The target is interferon-induced protein 44-like from Ruditapes philippinarum, possibly a single domain of it.

Target sequence: MNFGIHLGKGLTWWFPWREPDEGFCWTEDTEKKLKTEIEGIKPTERSGLTKLKALTIGACGHGKSALINSIASINAGYKTTVCNAAPSNETVTRVFRDIEFDDEFGQCVFGDISGLPLSTDIDPFLDDIKLIINGHIKSGYKFDPKKSISPENKEYYKETPSISDKIHCAIIVFDSRHWEEIHKSIIRNVKKIMETLHSMNIPVIAVLTKTDKLSAQVKYNVESIFRCKKTQQAVNKVAEQLAIPAPKVFPVVNFEERDHFTWRESIPILLFLRAYLRMAKEHAHHADEVVKKKI

Starting minibinder sequence: MTLEELSRKQFDIINEIMRLFGKMSRNGIEITDEDKDELKQLYDSYAEVMDNVDKYKKMSGEELQEKYEKFKKKYEKLKNKNEKKLS

Predicted structure:
Amino acid sequence: MNFGIHLGKGLTWWFPWREPDEGFCWTEDTEKKLKTEIEGIKPTERSGLTKLKALTIGACGHGKSALINSIASINAGYKTTVCNAAPSNETVTRVFRDIEFDDEFGQCVFGDISGLPLSTDIDPFLDDIKLIINGHIKSGYKFDPKKSISPENKEYYKETPSISDKIHCAIIVFDSRHWEEIHKSIIRNVKKIMETLHSMNIPVIAVLTKTDKLSAQVKYNVESIFRCKKTQQAVNKVAEQLAIPAPKVFPVVNFEERDHFTWRESIPILLFLRAYLRMAKEHAHHADEVVKKKI
Amino acid sequence: MTLEELSRKQFDIINEIMRLFGKMSRNGIEITDEDKDELKQLYDSYAEVMDNVDKYKKMSGEELQEKYEKFKKKYEKLKNKNEKKLS
């Protein structure tokens, strides 16, 4: 679903193809307003939650670590690294890790999976995803491609998870250039993961990285990100393939190879953060209402 | 003129027209289909440059300046026509 944006008749087909808010402007004040909104999106007090945890998924080389580090850098006000990229290698052991942020983004937690399995049978991995969503798997667990975690694994299996351990949103990260060039095993396995997420009523957001490498319009002027036809086409293609509304697909430019960034590059990332937090808060509130009715 | 300078100046011009159209809309002033098409033509010219960076990097600074002056002339015509409606 489009967030209520219908392009005027003379500009209907492409320009701008997304207006994030009514009267949206690219200004330094807009960045400040977004940061303030983000700080204000917190779980309801009665839920007992202080954090809104999301599962983050992306193939090696698709920019997930750079996205996480860009978020940390916006939060800190200077370039910082909190997540290292996993090597681009099928044999690398995949690890589940909690990634937390300070202060203004302190309500954000990413339950991060280091890479995607490429094998044809990923049922053990999908079973682990279900356990992560329900809060049963602790940070540091190394996935076994042949079997899901055993409840007897006392080091990494949590028998009685708290509400704060549960996943309320899933974030799937893609390189904007490579959707049609992505290895067929990756596409196949992402669709299986999407089926699992949908079956568990987990809301999904997608992030498209490296849009500056997709389009020179964005490379030279990041403000073109919602005007550029190539970016719109990539957004629409991913939304179609994942069967999610186009407004839930967020193009960004990460700060990966930059010593310096401005409020302009921050805005697409902040728009994504606001959306994730709103969706996670809504999901957490709904889950709380269901629990109360059972009691 | 460099390609980076051309790109930035064209982009700033497009933003000026978008701000002007936004102001007109807030004041209840009609933005005609012809004016929207002229803005689209400006954006298409900018997009053609950005979609063909290798071609434009080979151009001389004088050739880039000439392209900018033609672009700017179209902008000034569109701006002046519509800015009077706000006075």
């Amino acid at each position: 679903m489009n967030f209520g944006i219908h392009l005027g008749k003379g500009l209907t087909w492409w320009f701008p193809w997304r207006e994030p808010d009514e009267g949206f402007c690219w200004t330094e004040d807009t960045e400040k307003k977004l940061k303030t909104e983000i700080e204000g999106i917190k779980p309801t007090e009665r839920s007992g939650l202080t954090k809104l945890k999301a599962l983050t998924i992306g193939a090696c080389g698709h920019g997930k670590s750079a996205l996480i580090n860009s978020i940390a850098s916006i939060n800190a006000g200077y370039k910082t690294t909190v997540c290292n990229a996993a090597p681009s290698n099928e044999t690398v052991t995949r690890v589940f890790r909690d990634i937390e942020f300070d202060d203004e983004f302190g309500q954000c937690v990413f339950g991060d999976i280091s890479g995607l399995p490429l094998s044809t049978d990923i049922d053990p991995f999908l079973d682990d995803i279900k356990l992560i969503i329900n809060g049963h798997i602790k940070s540091g667990y190394k996935f076994d491609p042949k079997k899901s975690i055993s409840p007897e694994n006392k080091e990494y299996y949590k028998e009685t998870p708290s509400i704060s351990d549960k996943i309320h949103c899933a974030i799937i990260v893609f390189d904007s250039r490579h959707w049609e060039e992505i290895h067929k095993s990756i596409i196949r396995n992402v669709k299986k993961i999407m089926e699992t997420l949908h079956s568990m009523n987990i809301p999904v957001i997608a992030v498209l990285t490296k849009t500056d490498k997709l389009s020179a319009q964005v490379k030279y002027n990041v403000e073109s990100i919602f005007r550029c036809k190539k970016t719109q086409q990539a957004v629409n293609k991913v939304a179609e393939q994942l069967a999610i509304p186009a407004p839930k697909v967020f193009p960004v430019v990460n700060f990966e190879e930059r010593d310096h960034f401005t409020w302009r590059e921050s805005i697409p990332i902040l728009l994504f953060l606001r959306a994730y937090l709103r969706m996670a808060k809504e999901h957490a509130h709904h889950a709380d209402e269901v629990v109360k009715k059972k009691i | 003129m460099t390609l980076e300078e051309l790109s930035r100046k064209q982009f700033d011009i497009i933003n000026e027209i978008m701000r002007l159209f936004g102001k007109m809309s807030r004041n209840g002033i009609e933005i005609t289909d012809e004016d929207k098409d002229e803005l689209k033509q400006l954006y298409d010219s900018y997009a053609e440059v950005m979609d063909n960076v290798d071609k434009y990097k080979k151009m001389s600074g004088e050739e880039l300046q000439e392209k900018y002056e033609k672009f700017k002339k179209k902008y000034e015509k569109l701006k002046n026509k519509n800015e009077k409606k706000l006075s």

All structures and outcomes here are computed predictions, not experimental measurements.

## Candidate 1

Is the Y43E/Y46T/M50Y variant predicted to be a stronger or weaker binder than the starting design, our first baseline?

Result: A far weaker one. In the baseline, binder Y43 rests on target W14 and hydrogen-bonds to Q217, binder Y46 bonds to target N221, and binder M50 lies against target Q217 and Y220. The variant cannot be placed reliably, perhaps because two large rings are gone.

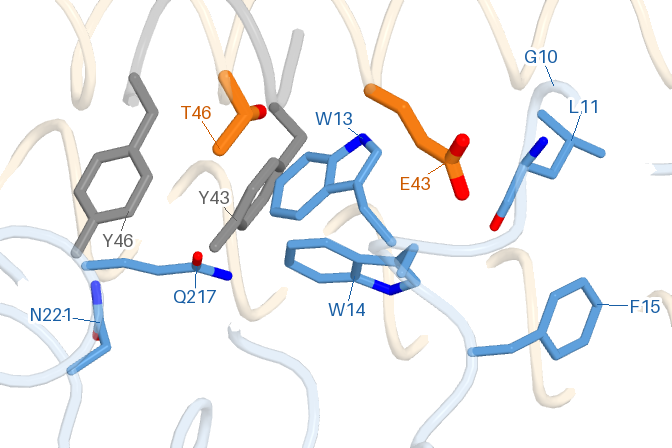
Y43E/Y46T near target W14, Q217 and N221, with old side chains gray, new ones orange and target residues blue. Each close-up shows one of several predicted models, with close polar atoms joined by dashes; the text goes by what most predictions agree on, which may be fewer bonds.

## Candidate 2

Does F11Y/L39V improve the binder's predicted affinity?

Result: Yes, it improves, and this becomes the baseline. Binder Y11 keeps the old ring's contacts with target N221 and E223, trades S224 for W14, and hydrogen-bonds to R227, plausibly through its added hydroxyl. Binder V39 meets target W13, where leucine had no steady contact. Either mutation may help, even though binder N15 loses its own bond to target R227.

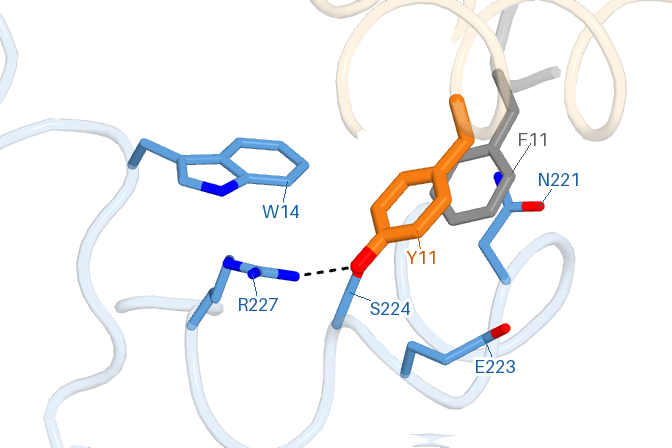
F11Y beside target W14, N221, E223, S224 and R227.

## Candidate 3

Would L3V/I31F be expected to bind less well than the baseline?

Result: Yes, less well. In a binder loop, F31 settles against target L7 and L11, where isoleucine only grazed L7. But the shorter binder V3 loses target Y220, which may outweigh that gain.

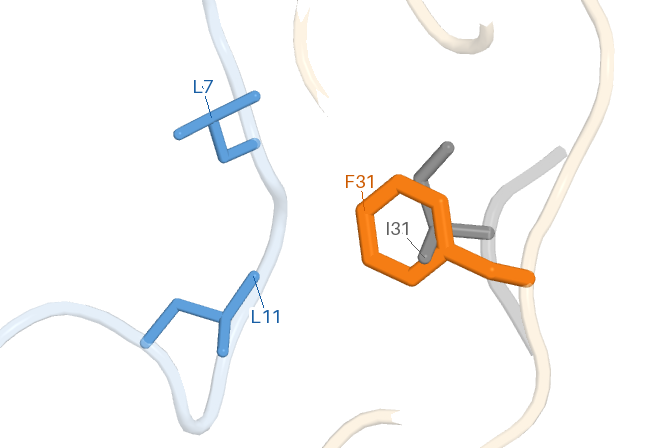
I31F beside target L7 and L11.

## Candidate 4

Compared with the baseline, does L3M/R19M/F21Y/Y46N improve modelled binding?

Result: No, it declines sharply. The pose shifts, taking binder position 19 from target F3 to C25, and position 21 from target L7 to W14. Binder M3 retains target Y220, but the short binder N46 loses tyrosine's hydrogen bond to target N221. No single mutation can be blamed.

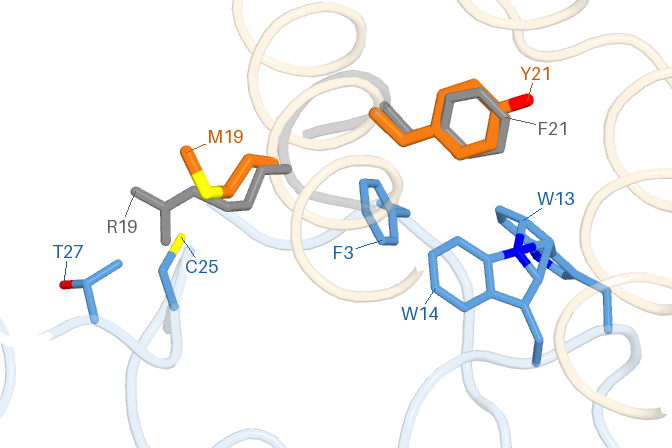
F21Y/R19M near target F3, W14 and C25, with the old binder laid onto the new pose.

## Candidate 5

How would N15F/R19I/F21Y/V53W change predicted engagement with the target?

Result: It weakens greatly. Binder F15 adds target M1, and binder W53 adds target A216. However, binder I19 and Y21 only skim target F3 and L7, and binder L3 and S7 leave target Y220. The added bulk may disturb the existing fit.

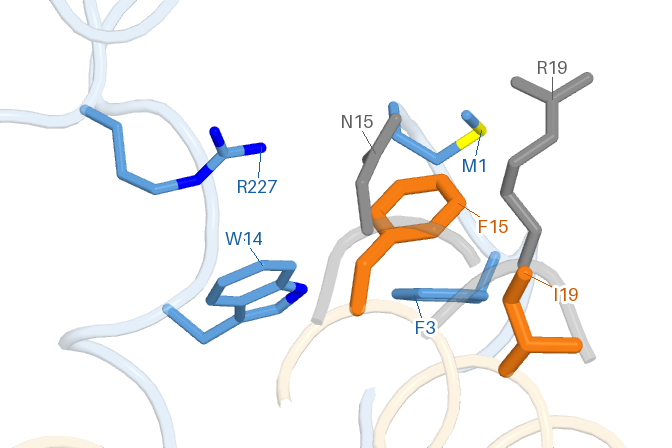
N15F/R19I near target M1, F3 and W14.

## Candidate 6

Is Y11K/K36H/Y43W/V53L computed to bind more tightly than the baseline?

Result: No, binding is far weaker. No dependable pose emerges. Binder Y11 and Y43 had both rested on target W14, binder K36 had bonded to the backbone of target K9, and binder V53 had touched target Y220. Disturbing all these sites together may be too much.

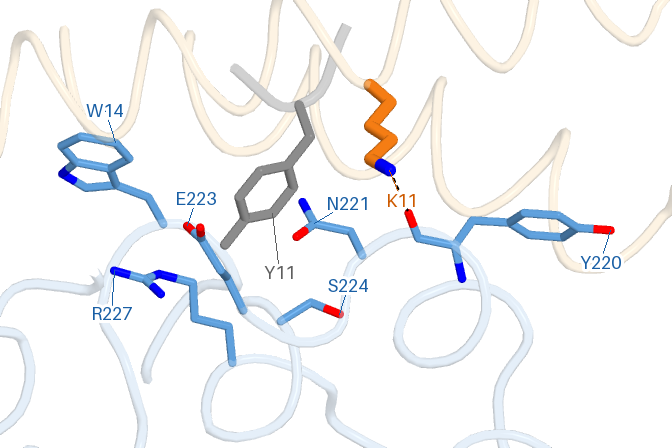
Y11K near target W14, N221, E223 and R227.

## Candidate 7

Which better describes R8S/Y11Q in the predictions: stronger than the baseline, or weaker?

Result: Much weaker. Its placement is uncertain, so only the old contacts guide us. Serine cannot reproduce the salt bridge between binder R8 and target E223, and glutamine lacks the ring that binder Y11 lays against target W14.

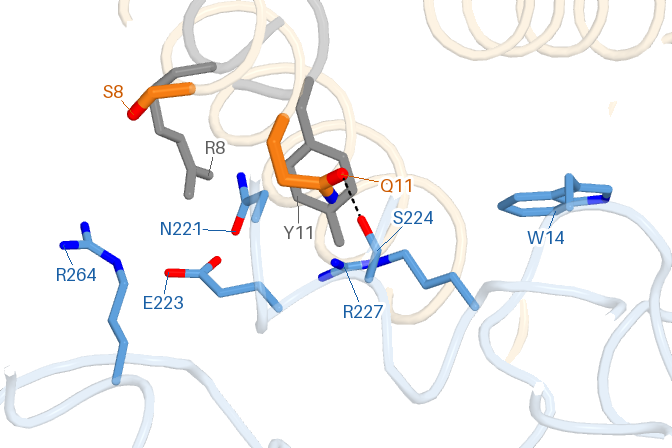
Y11Q/R8S near target W14, E223, R227 and R264.

## Candidate 8

Can you tell whether N15P/R19Y/Y46F improves predicted affinity?

Result: Affinity drops steeply. Binder F46 still touches target N221 but has no hydroxyl to bond with it, and binder Y19 loses target F3. Binder P15 stays against target W14, though proline may strain the binder's first helix.

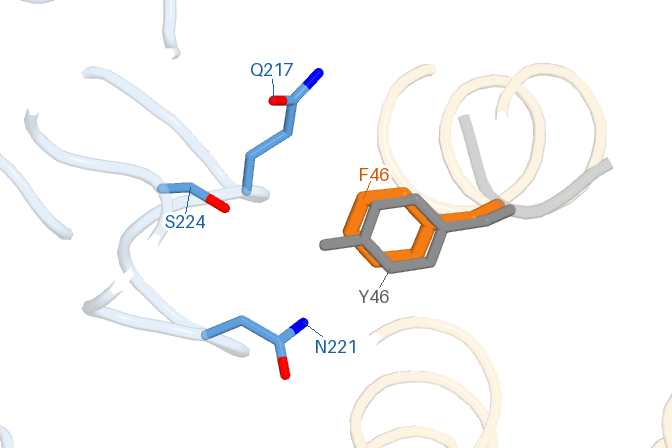
Y46F beside target Q217, N221 and S224.

## Candidate 9

Would L3K/S7H/R8D bind less well than the baseline in the model?

Result: Yes, far less well. There is no trustworthy pose. Binder L3 and S7 had leaned on target Y220, and binder R8 had paired with target E223. Aspartate at position 8 could turn that attraction into repulsion.

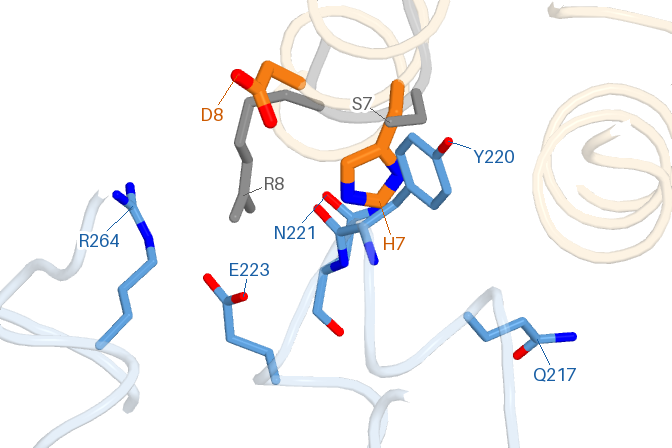
R8D/S7H near target Y220, N221 and E223, with the variant laid onto the earlier pose.

## Candidate 10

Does L3G/K40E show better computed binding than the baseline?

Result: No, it declines greatly. The binder finds no reliable position. Glycine removes the side chain that covered target Y220 and may loosen the helix, while K40E shortens and reverses the charge of a residue lying against target W13.

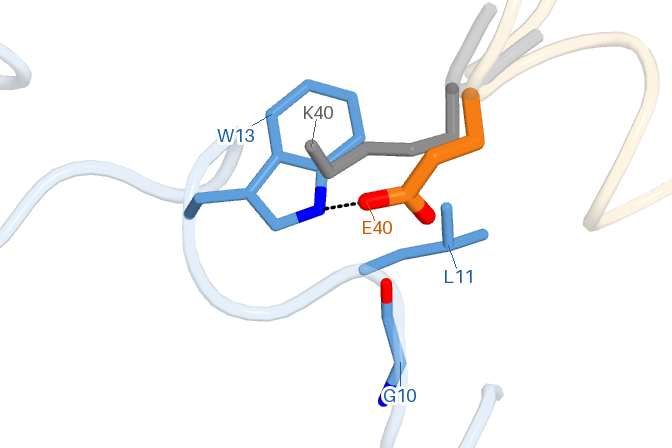
K40E near target G10, L11 and W13.

## Candidate 11

What would S7Q/R8Q/Y11R do to modelled engagement?

Result: It weakens severely. The new contacts cannot be established. Binder position 7, beside target Y220, grows larger, and position 8 loses the charge that paired with target E223. Binder R11 might also repel target R227, the tyrosine's former bonding partner.

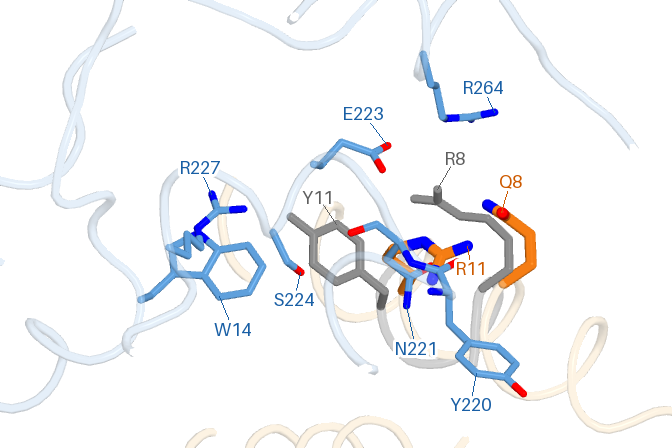
Y11R/R8Q near target E223, R227 and R264, with the variant laid onto the earlier pose.

## Candidate 12

Is G22V/K57E/K67E predicted to bind more tightly than the baseline?

Result: Yes, more tightly, and it becomes the baseline. Binder V22 nestles against target H6 and L7, where glycine offered little surface. Binder E57 removes a positive charge near target K219 and hydrogen-bonds to target Y220. Both are plausible contributors, whereas binder position 67 has no steady contact before or after.

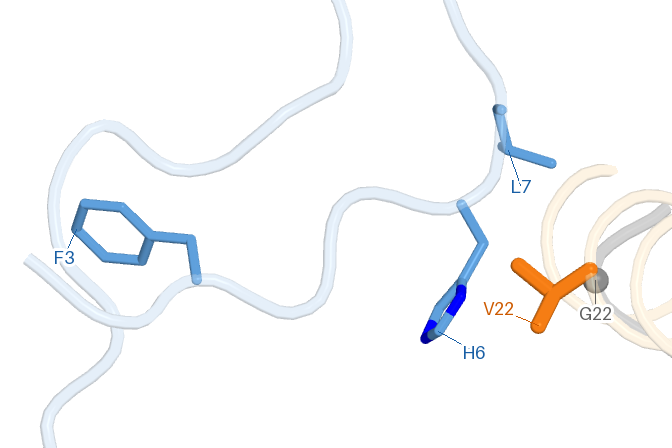
G22V beside target F3, H6 and L7.

## Candidate 13

Should we expect Y11F/V39L to be a stronger or weaker binder than the baseline?

Result: A far weaker one in the model. This undoes candidate 2. Binder L39 still touches target W13, but binder F11 loses both packing and hydrogen bonding with target R227. That points toward the tyrosine hydroxyl, although the pair is again changed together.

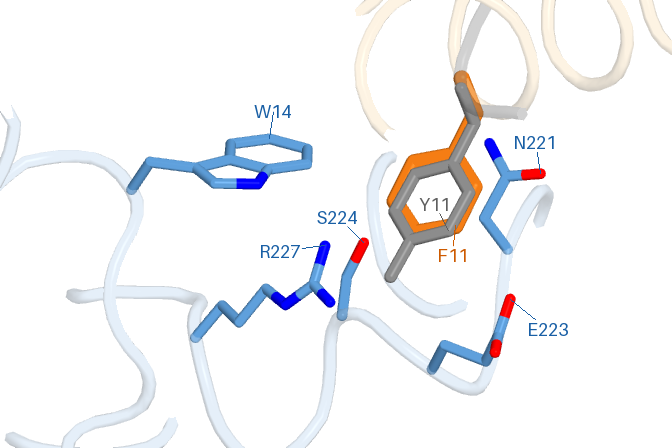
Y11F beside target W14, N221, E223 and R227.

## Candidate 14

Does N15L/R26L/Y46F raise computed affinity?

Result: No, it falls a long way. Binder L15 adds contact with target F3, but binder L26 and F46 give up hydrogen bonds to target H6 and N221, respectively. Extra hydrophobic contact seems a poor substitute here.

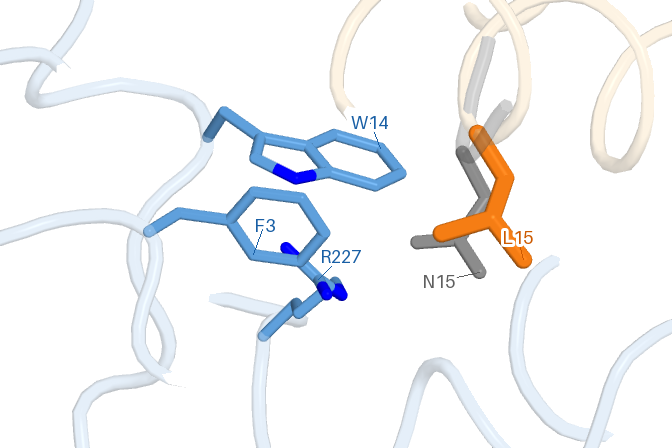
N15L beside target F3, W14 and R227.

## Candidate 15

Is R8K/V39I predicted to bind less well than the baseline?

Result: Yes, less well. Binder I39 keeps target W13, but binder K8 loses the salt bridge to target E223, suggesting that arginine's reach and shape matter as well as its charge. Binder Y46 also loses its bond to target N221.

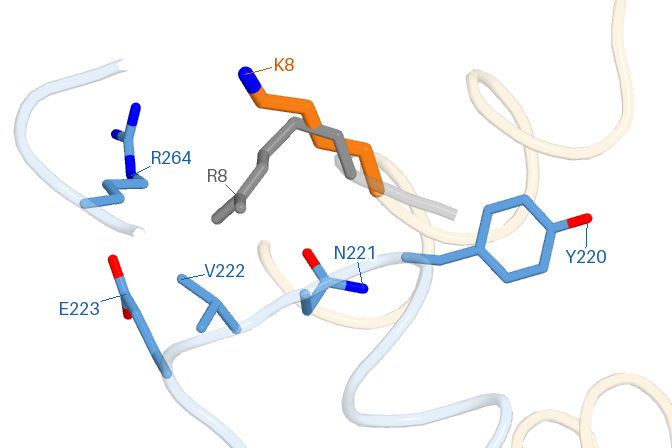
R8K near target N221, E223 and R264.

## Candidate 16

Relative to the baseline, does E4D/I13Q/R19K/A47M improve modelled binding?

Result: Yes, it improves, and these mutations are kept. Binder M47 lies against target Q217, which alanine hardly reached, and binder K19 gains target M1. Binder D4 retains target Y220, while binder Q13 stays off the interface. The new packing may explain the gain, though binder Y43 and Y46 lose contacts with target Q217.

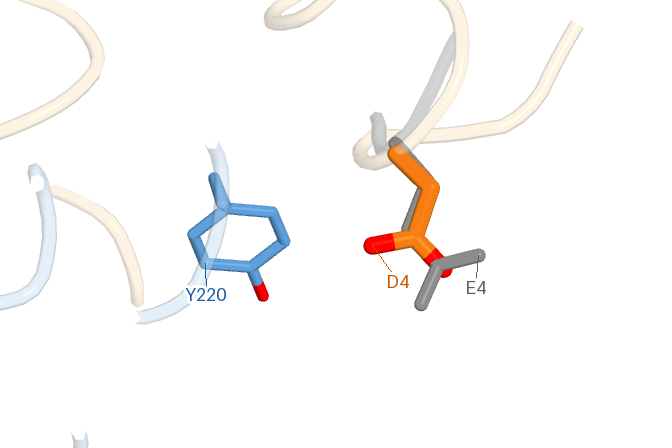
E4D beside target Y220.

## Candidate 17

How would R8E/Y11F/N15W/K19E alter predicted engagement?

Result: It weakens greatly. Binder E8 loses the salt bridge to target E223, and binder F11 loses the hydrogen bond to target R227. Binder W15 adds target F3 and R227, and binder E19 moves from target M1 to F3, apparently without compensating.

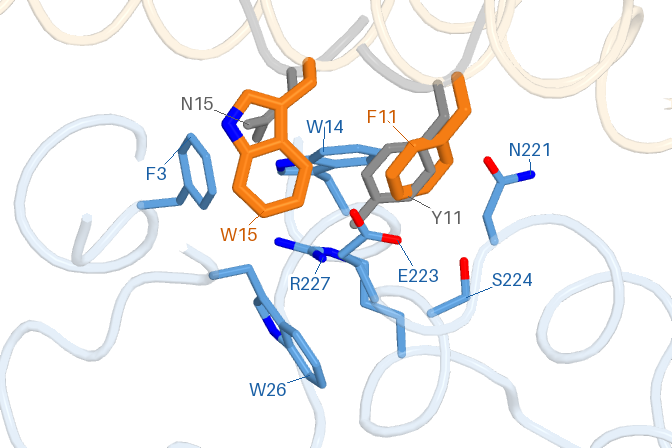
Y11F/N15W near target F3, W14, E223 and R227.

## What the predictions favor

The best design is candidate 16, predicted to bind far better than the start. It carries F11Y/L39V, G22V/K57E/K67E and E4D/I13Q/R19K/A47M.

Final sequence: MTLDELSRKQYDQINEIMKLFVKMSRNGIEITDEDKDEVKQLYDSYMEVMDNVDKYEKMSGEELQEEYEKFKKKYEKLKNKNEKKLS

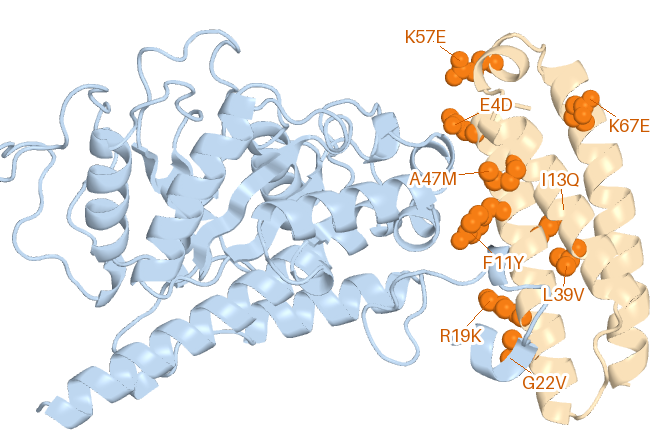
The final complex, with the target pale blue, the binder pale orange and side chains that differ from the start as orange spheres.

The predictions favor three polar anchors on the binder: arginine at 8 for target E223, tyrosine at 11 for target R227, and tyrosine at 46 for target N221. Every candidate that removes one fares worse, though always alongside other mutations, so their individual roles are inferred.

Around them, the favored design covers the target's nonpolar surfaces. Binder M18, V39 and Y43 supply hydrophobic packing at the target W13 and W14 patch, and binder F21 and V22 do so at target L7. Binder L3, M50 and V53 meet target Y220, and binder M47 reaches target Q217. An acid suits binder position 57, which forms a salt bridge with target K219 in the final model.

The predictions argue against stripping the anchor tyrosines of their hydroxyls, replacing binder R8 even with lysine, shortening binder L3, or putting proline or bulky hydrophobic residues at binder position 15. They favor modest additions of packing that leave the anchors in place.